The target was a DUF2007 domain-containing protein from Bacillota, and the binder was an antibody Fv, with VH and VL each numbered sequentially along the chain shown.

Target: MNYCENCYHLTNQERCPYCHSAALREVHDDDYCFLITQSAIWCEAIKETLEQHHIVYECIQEMGSGLSLKVGPYLENYHFYVPYHQYAQAQELMKRFEDSQ

Starting design: VH: EVQLQESGPSLVKPSQTLSLTCSVTGDSVTSGSGSWIRKFPGNKLEYMGYISSGGSTYYHPSLKSRISITRDTSKNQYYLQLNSVTTEDTATYYCARNLFKYWGQGTSVTVSS VL: DIVLTQSPATLSVTPGDSVSLSCRASQSVSDLLHWYQQKSHESPRLLIKYASTLESGIPSRFSGSGSGTDFTLSINSVETEDFGMYFCQQLLSLPLTFGGGTKLEIK

Predicted structure:
């Protein structure tokens, strides 16, 4: 399993299919891997779900052009990252959110 | 423990603007999303929208042209403004936090001439 | 919008009876469905999270089941304080929506 050092996605490919970087290496247990992106309400539900299962995570807010404008939920996305050794468990828990919007 | 309390007028005339305040204690308005919900006569609940911890808003499409949800982080309050009200906006209005775990007591608003 | 249809609209029971309340979604909501109780002149009270997780402080006679489109709230041995309105709510898709409610009343 390869780890993209540019966008933190996991892939079996030689070039990251998400950001097209060639900066791939073998993933290590403590590497923070991209898990899921969701908007505000689901961000809160994801945090609650991960914390209940004692999964360590980082949550990074992506701000769109809305610093001066409030234009709805799609301008404020939250990206979640978890250590690789918890990735499989976290990914299973995220199935409840797969079609949320 | 988070506590919420709605306040505002109980009677508003048609075509006027409804303005409600939600006072929050026990947590900051910047630590989670604040939502507004209303309950019509006949027990129908309608989700109106939210303001996120970062200040972004979502509005129900049927209300988008006349609703505004804001906050004051120094007063730790949420605000609801609903413009051009009609008798169909008569309802009990609630604010909520933490994925609808915490609700205010609700404030009854009648729109009547 | 995802429509939640609750049935029956009214359920008349004697204290001590066990009951089940139905909530059906117009499309799959995964397990992102919450149940609330609301008594007269009170705000909604969260009972069940994510279809089946009992909220802290809620009596164990309440339970929830289901996934996708069909959900059930069960009350084992109804007590007099359980009479009131029950609502389901989906949290999969905006706008978030509530069911029309089931009134649980004394027979």
């Amino acid at each position: 399993m390869n780890y993209c050092e540019n966008c933190y996605h996991l892939t079996n490919q030689e070039r990251c299919p998400y950001c097209h970087s060639a900066a791939l290496r073998e993933v290590h247990d403590d590497d923070y891997c991209f898990l899921i992106t969701q908007s505000a309400i689901w961000c809160e539900a994801i945090k609650e779900t991960l914390e209940q299962h004692h999964i360590v995570y980082e949550c990074i807010q992506e701000m769109g052009s809305g610093l001066s404008l409030k234009v709805g939920p799609y301008l404020e996305n939250y990206h979640f990252y978890v250590p690789y050794h918890q990735y499989a468990q976290a990914q299973e828990l995220m199935k409840r959110f797969e079609d949320s919007q | 423990e988070v506590q919420l309390q709605e306040s505002g007028p109980s009677l508003v005339k048609p075509s006027q603007t409804l303005s409600l305040t939600c006072s929050v204690t026990g947590d900051s308005v910047t630590s989670g999303s604040g939502s507004w919900i209303r309950k019509f006569p006949g027990n129908k609940l309608e989700y109106m929208g939210y303001i996120s911890s970062g200040g972004s808003t979502y509005y129900h499409p049927s209300l988008k042209s006349r609703i505004s949800i804001t906050r004051d982080t120094s007063k730790n309050q949420y605000y609801l403004q609903l413009n051009s009200v009609t008798t169909e906006d008569t309802a009990t209005y609630y604010c909520a936090r933490n994925l609808f775990k915490y609700w205010g007591q609700g404030t009854s608003v009648t729109v009547s001439s | 919008d995802i429509v939640l249809t609750q049935s029956p609209a009214t359920l008349s029971v004697t204290p001590g009876d066990s009951v089940s309340l139905s909530c059906r979604a117009s499309q799959s909501v995964s397990d992102l469905l919450h149940w609330y109780q609301q008594k007269s002149h009170e705000s909604p009270r969260l009972l069940i999270k994510y279809a089946s997780t009992l909220e802290s402080g809620i009596p164990s006679r309440f339970s929830g089941s289901g996934s996708g489109t069909d959900f059930t709230l069960s009350i084992n041995s109804v007590e007099t304080e359980d009479f009131g309105m029950y609502f389901c709510q989906q949290l999969l898709s905006l706008p978030l929506t509530f069911g029309g409610g089931t009134k649980l009343e004394i027979k």

All structures and all effects on binding described here were computed from models rather than measured, so each should be read as a prediction.

Trial 1 combined two substitutions in the starting design, S56G in CDR-H2 of VH and L92H in CDR-L3 of VL. Together they gave a predicted gain in affinity, and both were carried forward into the reference. VH Ser56 had hydrogen-bonded to the target's Glu76 and packed against it. Gly56 instead used its backbone to hydrogen-bond to the target's Tyr74 and Glu76, while the neighbouring VH Thr57 gained a backbone-to-backbone hydrogen bond with Tyr74 and VH Tyr59 came to rest on Pro73. VL Leu92 had packed on the target's Asp99 and Ser100 and shared a backbone-to-backbone hydrogen bond with Gln101; His92 kept the packing on Asp99 and made a backbone hydrogen bond to Ser100. A polar histidine probably suits this acidic, polar stretch better than leucine, but the two substitutions were not separated, so neither can be credited alone.

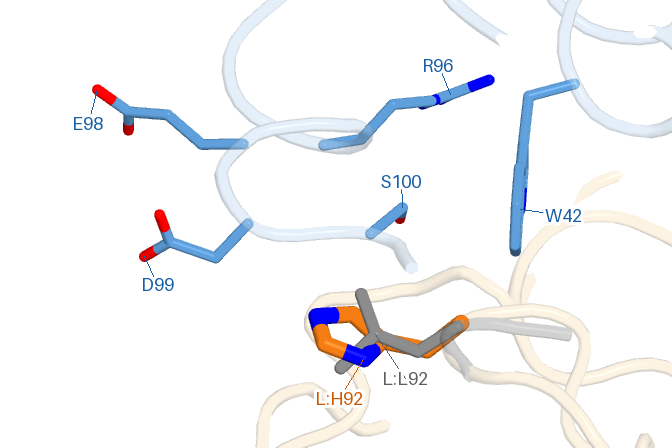
Close-up of VL L92H, with the old side chain in gray, the new one in orange and the target's Trp42, Arg96, Glu98, Asp99 and Ser100 in blue. In every panel, a dashed line is a polar contact in that particular model; a bond that most other predictions lack is treated as absent in the text.

Trial 2 placed G54S in CDR-H2 of VH. Predicted affinity was about the same, and the reference was kept. Gly54 had made only slight contact with the target's Gln61, Tyr74, Glu76 and Tyr78. Ser54 formed hydrogen bonds to Gln61 and Glu76, but the backbone pairing between VH Thr57 and the target's Tyr74 disappeared from the model. The new polar contacts may simply have offset the lost one.

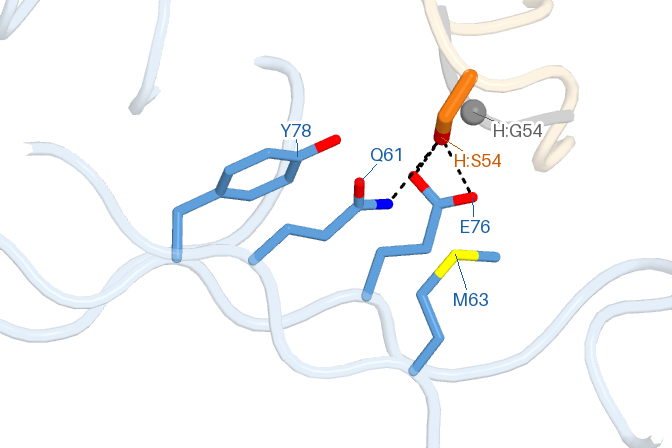
Close-up of VH G54S with the target's Gln61, Met63, Glu76 and Tyr78.

Trial 3 introduced L99D in CDR-H3 of VH. No clear change in affinity was predicted, so Leu99 stayed in the reference. Leu99 had packed on Glu44 and Ala45, which lie on a helix of the target. Asp99 still packed on Glu44, made a backbone hydrogen bond to it, and reached the backbone of Ala45 with its side chain. VH Tyr50 also gained a hydrogen bond to the backbone of the target's Ala40 and packing on Leu75. Against these gains, the acidic side chain sat close to the target's Glu44 and Glu48, and repulsion between like charges may have cancelled the benefit.

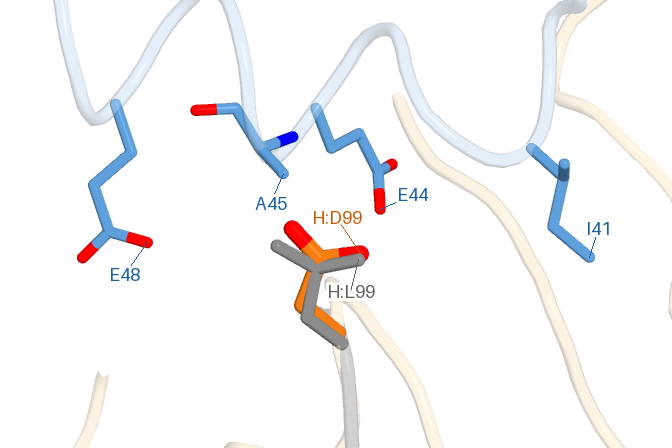
Close-up of VH L99D with the target's Ile41, Glu44, Ala45 and Glu48.

Trial 4 made the substitution T57N in CDR-H2 of VH. It was predicted to be close to neutral, and the reference did not change. The side chain of Thr57 had hydrogen-bonded to the backbone of the target's Gly72, and its own backbone had paired with that of Tyr74. Asn57 kept neither bond and made only light contact with Pro73 and Tyr74. These losses would suggest a weaker interface, so the contacts do not explain why the outcome held level.

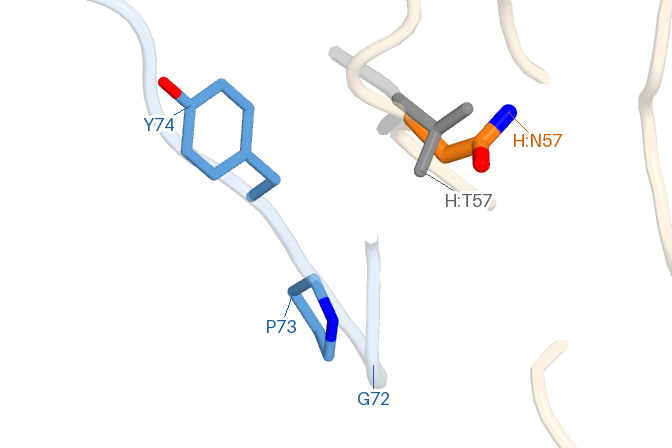
Close-up of VH T57N with the target's Gly72, Pro73 and Tyr74.

In trial 5, N98W changed CDR-H3 of VH, one position before Leu99. The result was a predicted loss of affinity, and Asn98 was retained. Asn98 had grazed the target's Glu44, whereas Trp98 packed on it. Elsewhere VH Ser53 gained a hydrogen bond to the target's Tyr78 and VL Leu96 gained packing on Ile41, but the side-chain hydrogen bond from VH Ser33 to Glu44 was lost. A large, mostly nonpolar tryptophan is probably a poor partner for a charged glutamate, and its added contact did not compensate.

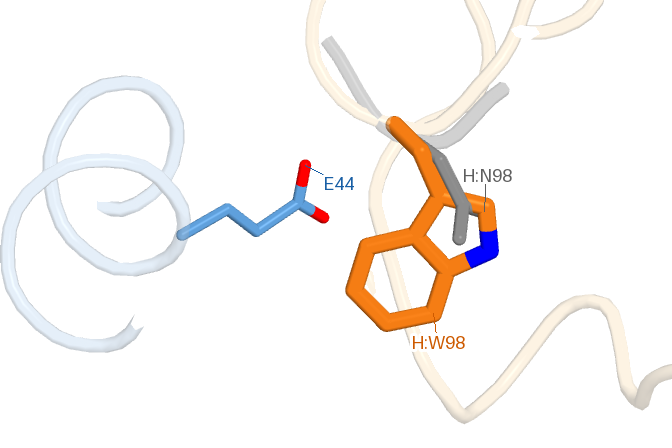
Close-up of VH N98W with the target's Glu44.

Trial 6 put L32P into CDR-L1 of VL. This was expected to reduce affinity by a large margin, and the reference kept Leu32. The leucine had packed on the target's Arg96 and Phe97, near the end of its C-terminal helix. With Pro32 the model did not settle on a reliable placement, so no new contacts can be read from it. Proline is smaller than leucine and its ring restricts the backbone, which may have disturbed both the loop and the nonpolar contact.

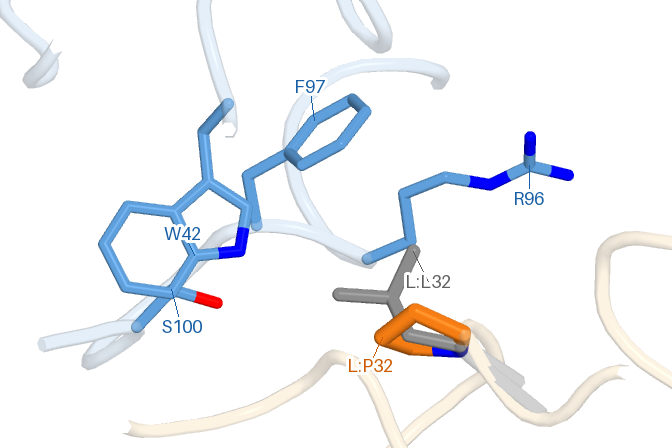
Close-up of VL L32P, with the variant laid onto the earlier design's pose, and the target's Trp42, Arg96, Phe97 and Ser100.

Trial 7 made S30A, also in CDR-L1 of VL. Predicted affinity barely moved, and Ser30 remained in the reference. Its side chain had hydrogen-bonded to the backbone of the target's Arg96 while packing on that residue. Ala30, lacking a hydroxyl, kept only the packing, and VL Tyr50 lost its packing on the target's Ala45. That hydrogen bond therefore seems to have contributed little to the prediction.

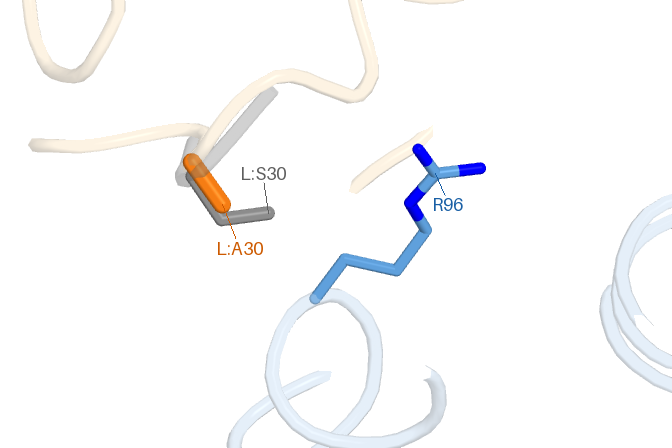
Close-up of VL S30A with the target's Arg96.

Trial 8 brought S93Y into CDR-L3 of VL. The model put it level with the reference, which stayed as it was. Ser93 had made only marginal contact with the target's Trp42 and Gln101. Tyr93 packed on Gln101, and the adjacent VL His92 gained a side-chain hydrogen bond to Ser100 and packing on it. The larger aromatic ring thus added contacts without a predicted benefit, and the contacts do not show why.

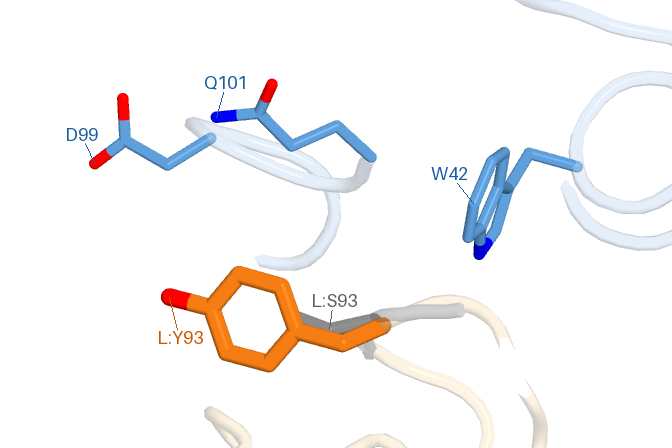
Close-up of VL S93Y with the target's Trp42, Asp99 and Gln101.

Trial 9 made S33G in CDR-H1 of VH. A gain in affinity was predicted, and Gly33 joined the reference. Ser33 had bonded to the target's Glu44 through both its backbone and its side chain; Gly33 retained the backbone hydrogen bond alone. VH Tyr50 gained packing on the target's Leu75 and VL Leu94 gained packing on Ile41, although VH Gly56 lost its backbone hydrogen bond to Glu76. The smaller glycine may have let the surrounding nonpolar side chains settle more closely, which would outweigh the lost polar contacts.

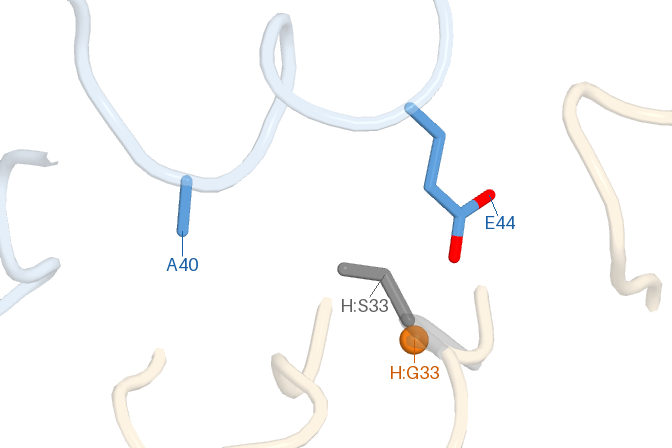
Close-up of VH S33G with the target's Ala40 and Glu44.

Trial 10 joined two CDR-H2 substitutions in VH, Y50L and G56I. The pair was predicted to cause a large loss of affinity, and neither was kept. Tyr50 had packed on the target's Ile41 and Leu75, while Leu50 reached only Ile41. Gly56 had lain lightly against Tyr74, Leu75 and Glu76, and Ile56 packed on Glu76. VH Tyr58 gained packing on Ile41, but the backbone pairing of VH Thr57 with Tyr74, the packing of VH Tyr59 on Pro73 and that of VL Lys49 on Glu48 were all lost. Replacing a broad aromatic ring and adding a bulky nonpolar side chain beside a glutamate could each have done harm; the trial cannot apportion the blame.

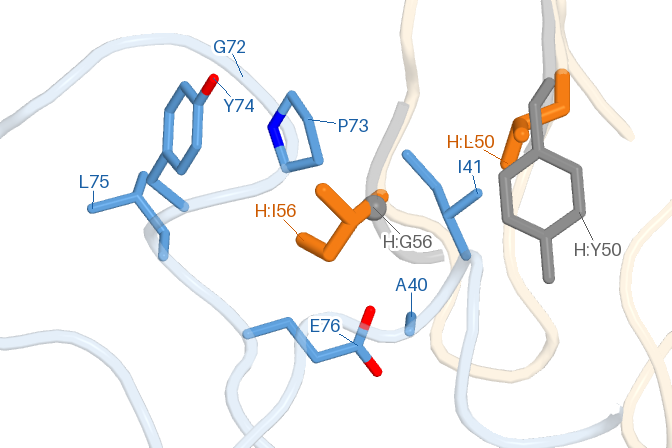
Close-up of VH Y50L/G56I with the target's Ala40, Ile41, Gly72, Pro73, Tyr74, Leu75 and Glu76.

Trial 11 returned to position 93 in CDR-L3 of VL with S93A. Essentially no change in affinity was predicted, and the reference kept Ser93. Serine and alanine alike made only slight contact with the target's Trp42 and Gln101. VL Ser30 lost its hydrogen bond to the backbone of Arg96 and its packing there, yet the prediction did not shift. With so little contact at position 93, removing a hydroxyl probably mattered little.

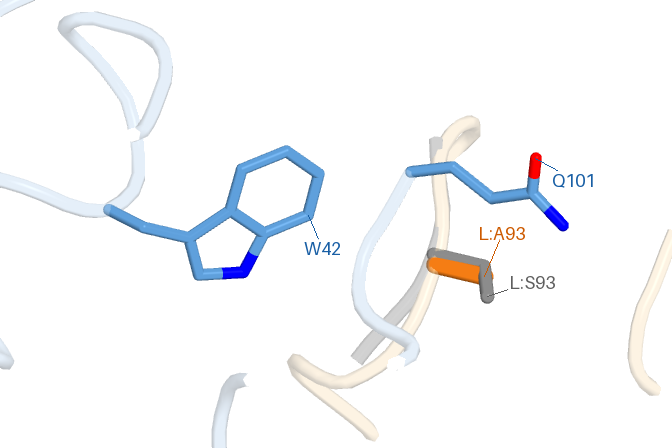
Close-up of VL S93A with the target's Trp42 and Gln101.

Trial 12 made T57Q in CDR-H2 of VH. It too was predicted to leave affinity about where it was, and Thr57 stayed. Both threonine and glutamine paired backbone to backbone with the target's Tyr74. Since the backbone made this contact, the change from one polar side chain to another probably had little to act on.

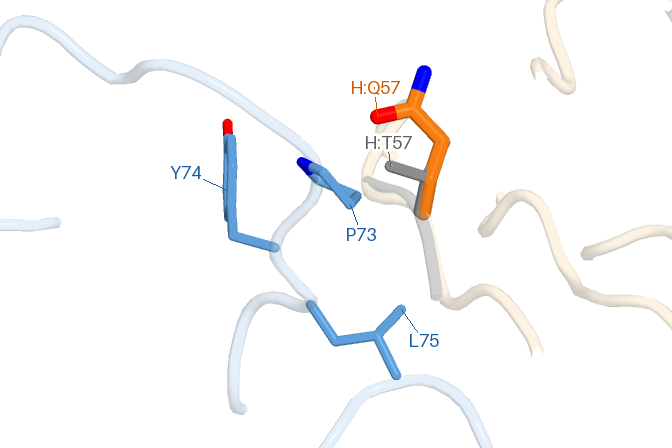
Close-up of VH T57Q with the target's Pro73, Tyr74 and Leu75.

Trial 13 introduced D31V in CDR-L1 of VL. A large loss of affinity was predicted, and Asp31 was retained. The aspartate had packed on the target's Arg96 and formed a salt bridge with it. No dependable pose was obtained for Val31, so its contacts cannot be described. Valine carries no charge, however, and could not replace the salt bridge to the arginine, which is the likely reason for the loss.

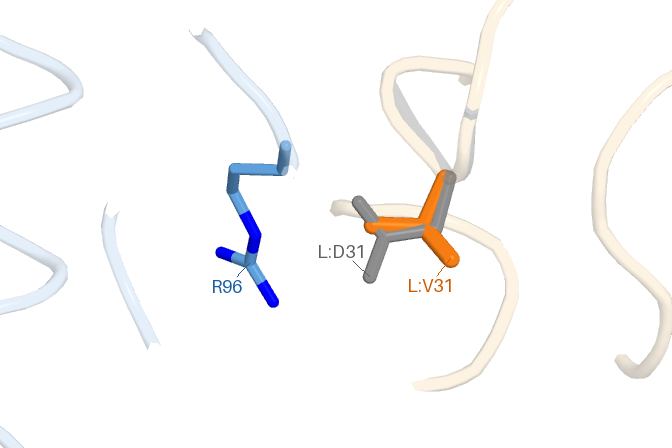
Close-up of VL D31V, with the variant laid onto the earlier design's pose, and the target's Arg96.

Trial 14 placed S52V in CDR-H2 of VH. It was expected to reduce affinity greatly, and the reference kept Ser52. The serine had hydrogen-bonded to the target's Glu76. Val52 packed on Ala40 instead and made no hydrogen bond to the glutamate. A nonpolar side chain cannot satisfy a charged partner in this way, and the small patch of new packing was apparently poor compensation.

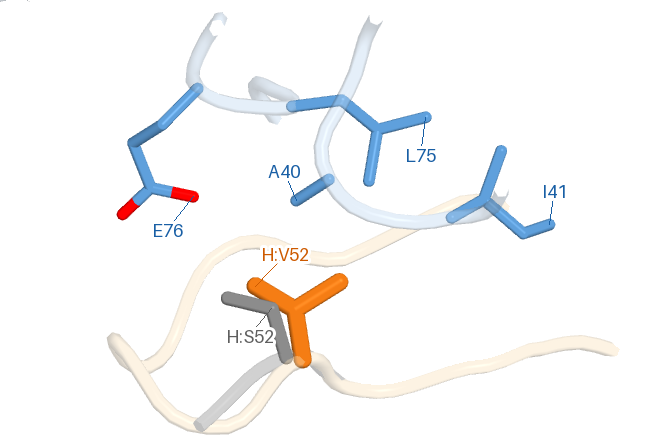
Close-up of VH S52V with the target's Ala40, Ile41, Leu75 and Glu76.

Trial 15 combined L99E in CDR-H3 of VH with L32Y in CDR-L1 of VL. Together they gave a large predicted loss, and both leucines stayed in the reference. VH Leu99 had packed on the target's Glu44 and Ala45, and VL Leu32 on Arg96 and Phe97. Neither replacement was placed with confidence, so the new contacts are unknown. Glu99 would bring negative charge towards an acidic part of the target, and Tyr32 would add bulk at a nonpolar contact, but the share of each in the loss remains open.

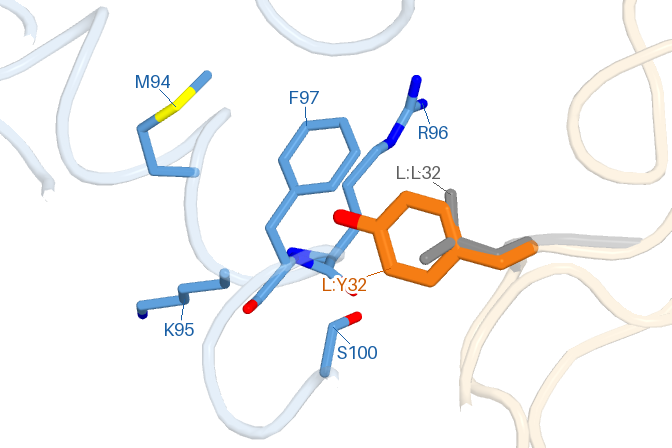
Close-up of VL L32Y, with the variant laid onto the earlier design's pose, and the target's Met94, Lys95, Arg96, Phe97 and Ser100.

Trial 16 made S30T in CDR-L1 of VL. This substitution was expected to enhance affinity, and Thr30 entered the reference. Like Ser30, Thr30 hydrogen-bonded through its side chain to the backbone of the target's Arg96 and packed on that residue. Packing of VL Lys49 on Glu48 and of VL Tyr50 on Ala45 was lost. The listed contacts do not account for the gain; the extra methyl group of threonine may have filled space beside Arg96 slightly better.

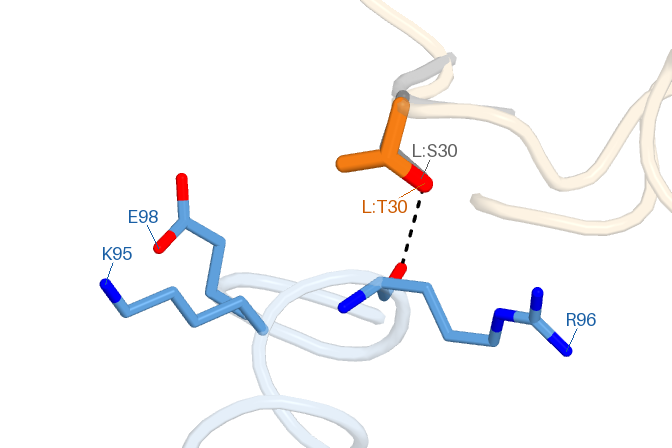
Close-up of VL S30T with the target's Lys95, Arg96 and Glu98.

Trial 17 paired Y50M in CDR-H2 of VH with D31E in CDR-L1 of VL. The combination carried a large predicted loss, and the reference was left unchanged. VH Tyr50 had packed on the target's Ile41 and Leu75; Met50 kept only Ile41. VL Asp31 had both packed on Arg96 and formed a salt bridge with it, and Glu31 preserved the salt bridge without the packing. VH Tyr59 also lost its packing on Pro73. The loss of an aromatic ring at position 50 may have contributed, but the effects of the two substitutions cannot be separated.

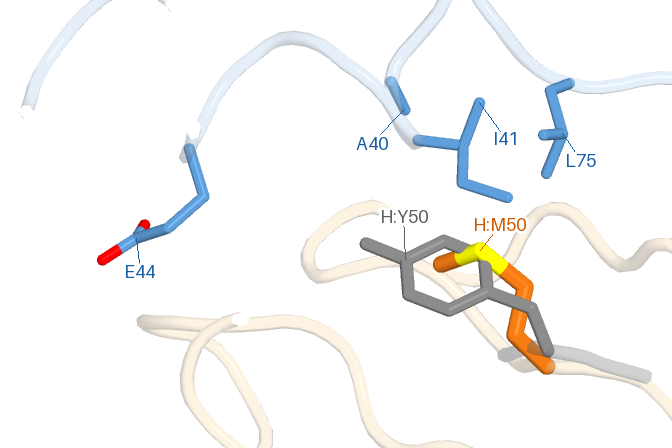
Close-up of VH Y50M with the target's Ala40, Ile41, Glu44 and Leu75.

The best design overall was therefore the reference reached in trial 16, which carried S33G/S56G in VH and S30T/L92H in VL. Its predicted affinity was far better than that of the starting design, and its modelled interface was confident.

Final design: VH: EVQLQESGPSLVKPSQTLSLTCSVTGDSVTSGGGSWIRKFPGNKLEYMGYISSGGGTYYHPSLKSRISITRDTSKNQYYLQLNSVTTEDTATYYCARNLFKYWGQGTSVTVSS VL: DIVLTQSPATLSVTPGDSVSLSCRASQSVTDLLHWYQQKSHESPRLLIKYASTLESGIPSRFSGSGSGTDFTLSINSVETEDFGMYFCQQLHSLPLTFGGGTKLEIK

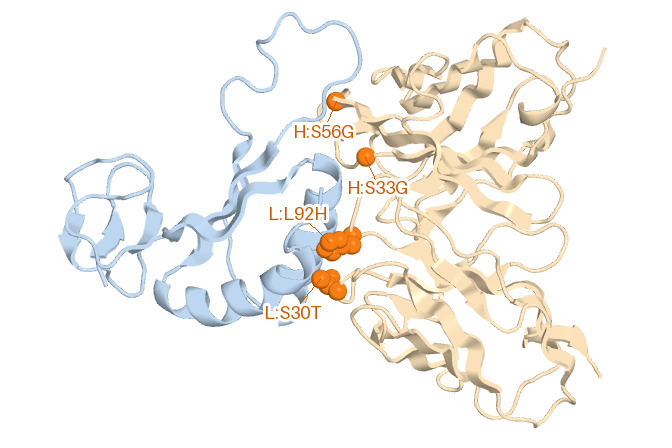
The whole final complex, with the target in pale blue, the binder in pale orange and the side chains that differ from the start as orange spheres.

Taken together, the predictions favored a binder that met this target with a few charged and polar contacts set among nonpolar ones. In VL, position 31 called for an acidic side chain facing the target's Arg96. Valine there was heavily penalized, and aspartate is the safer choice because glutamate appeared only in a losing pair. Position 32 favored leucine against Arg96 and Phe97: proline was strongly disfavored on its own, while tyrosine was tried only alongside another substitution. Threonine was preferred at position 30, with serine and alanine about equal to each other. Position 93 tolerated serine, alanine and tyrosine alike, and so offered little leverage.

In VH, position 52 needed a small polar side chain that could hydrogen-bond to the target's Glu76, and valine was a poor substitute. Glycine was favored at position 33, where the backbone contact to Glu44 survived without a side chain. Tyrosine at position 50 spanned Ile41 and Leu75; leucine and methionine each covered less and appeared in strongly losing designs, though always with a partner substitution, so the preference for tyrosine is likely rather than shown. Leucine at position 99 was matched by aspartate, while glutamate appeared only in a losing pair. Position 54 accepted glycine or serine, and position 57 accepted threonine, asparagine or glutamine.

Glycine at VH position 56 and histidine at VL position 92 arrived together, so their joint benefit was predicted but their separate contributions were not resolved. The clearest things to avoid were removing the negative charge opposite Arg96, placing a nonpolar side chain where Glu76 needs a polar partner, and setting a bulky tryptophan at VH position 98 against Glu44. Added contact alone was a poor guide, since several substitutions gained contacts with no predicted improvement.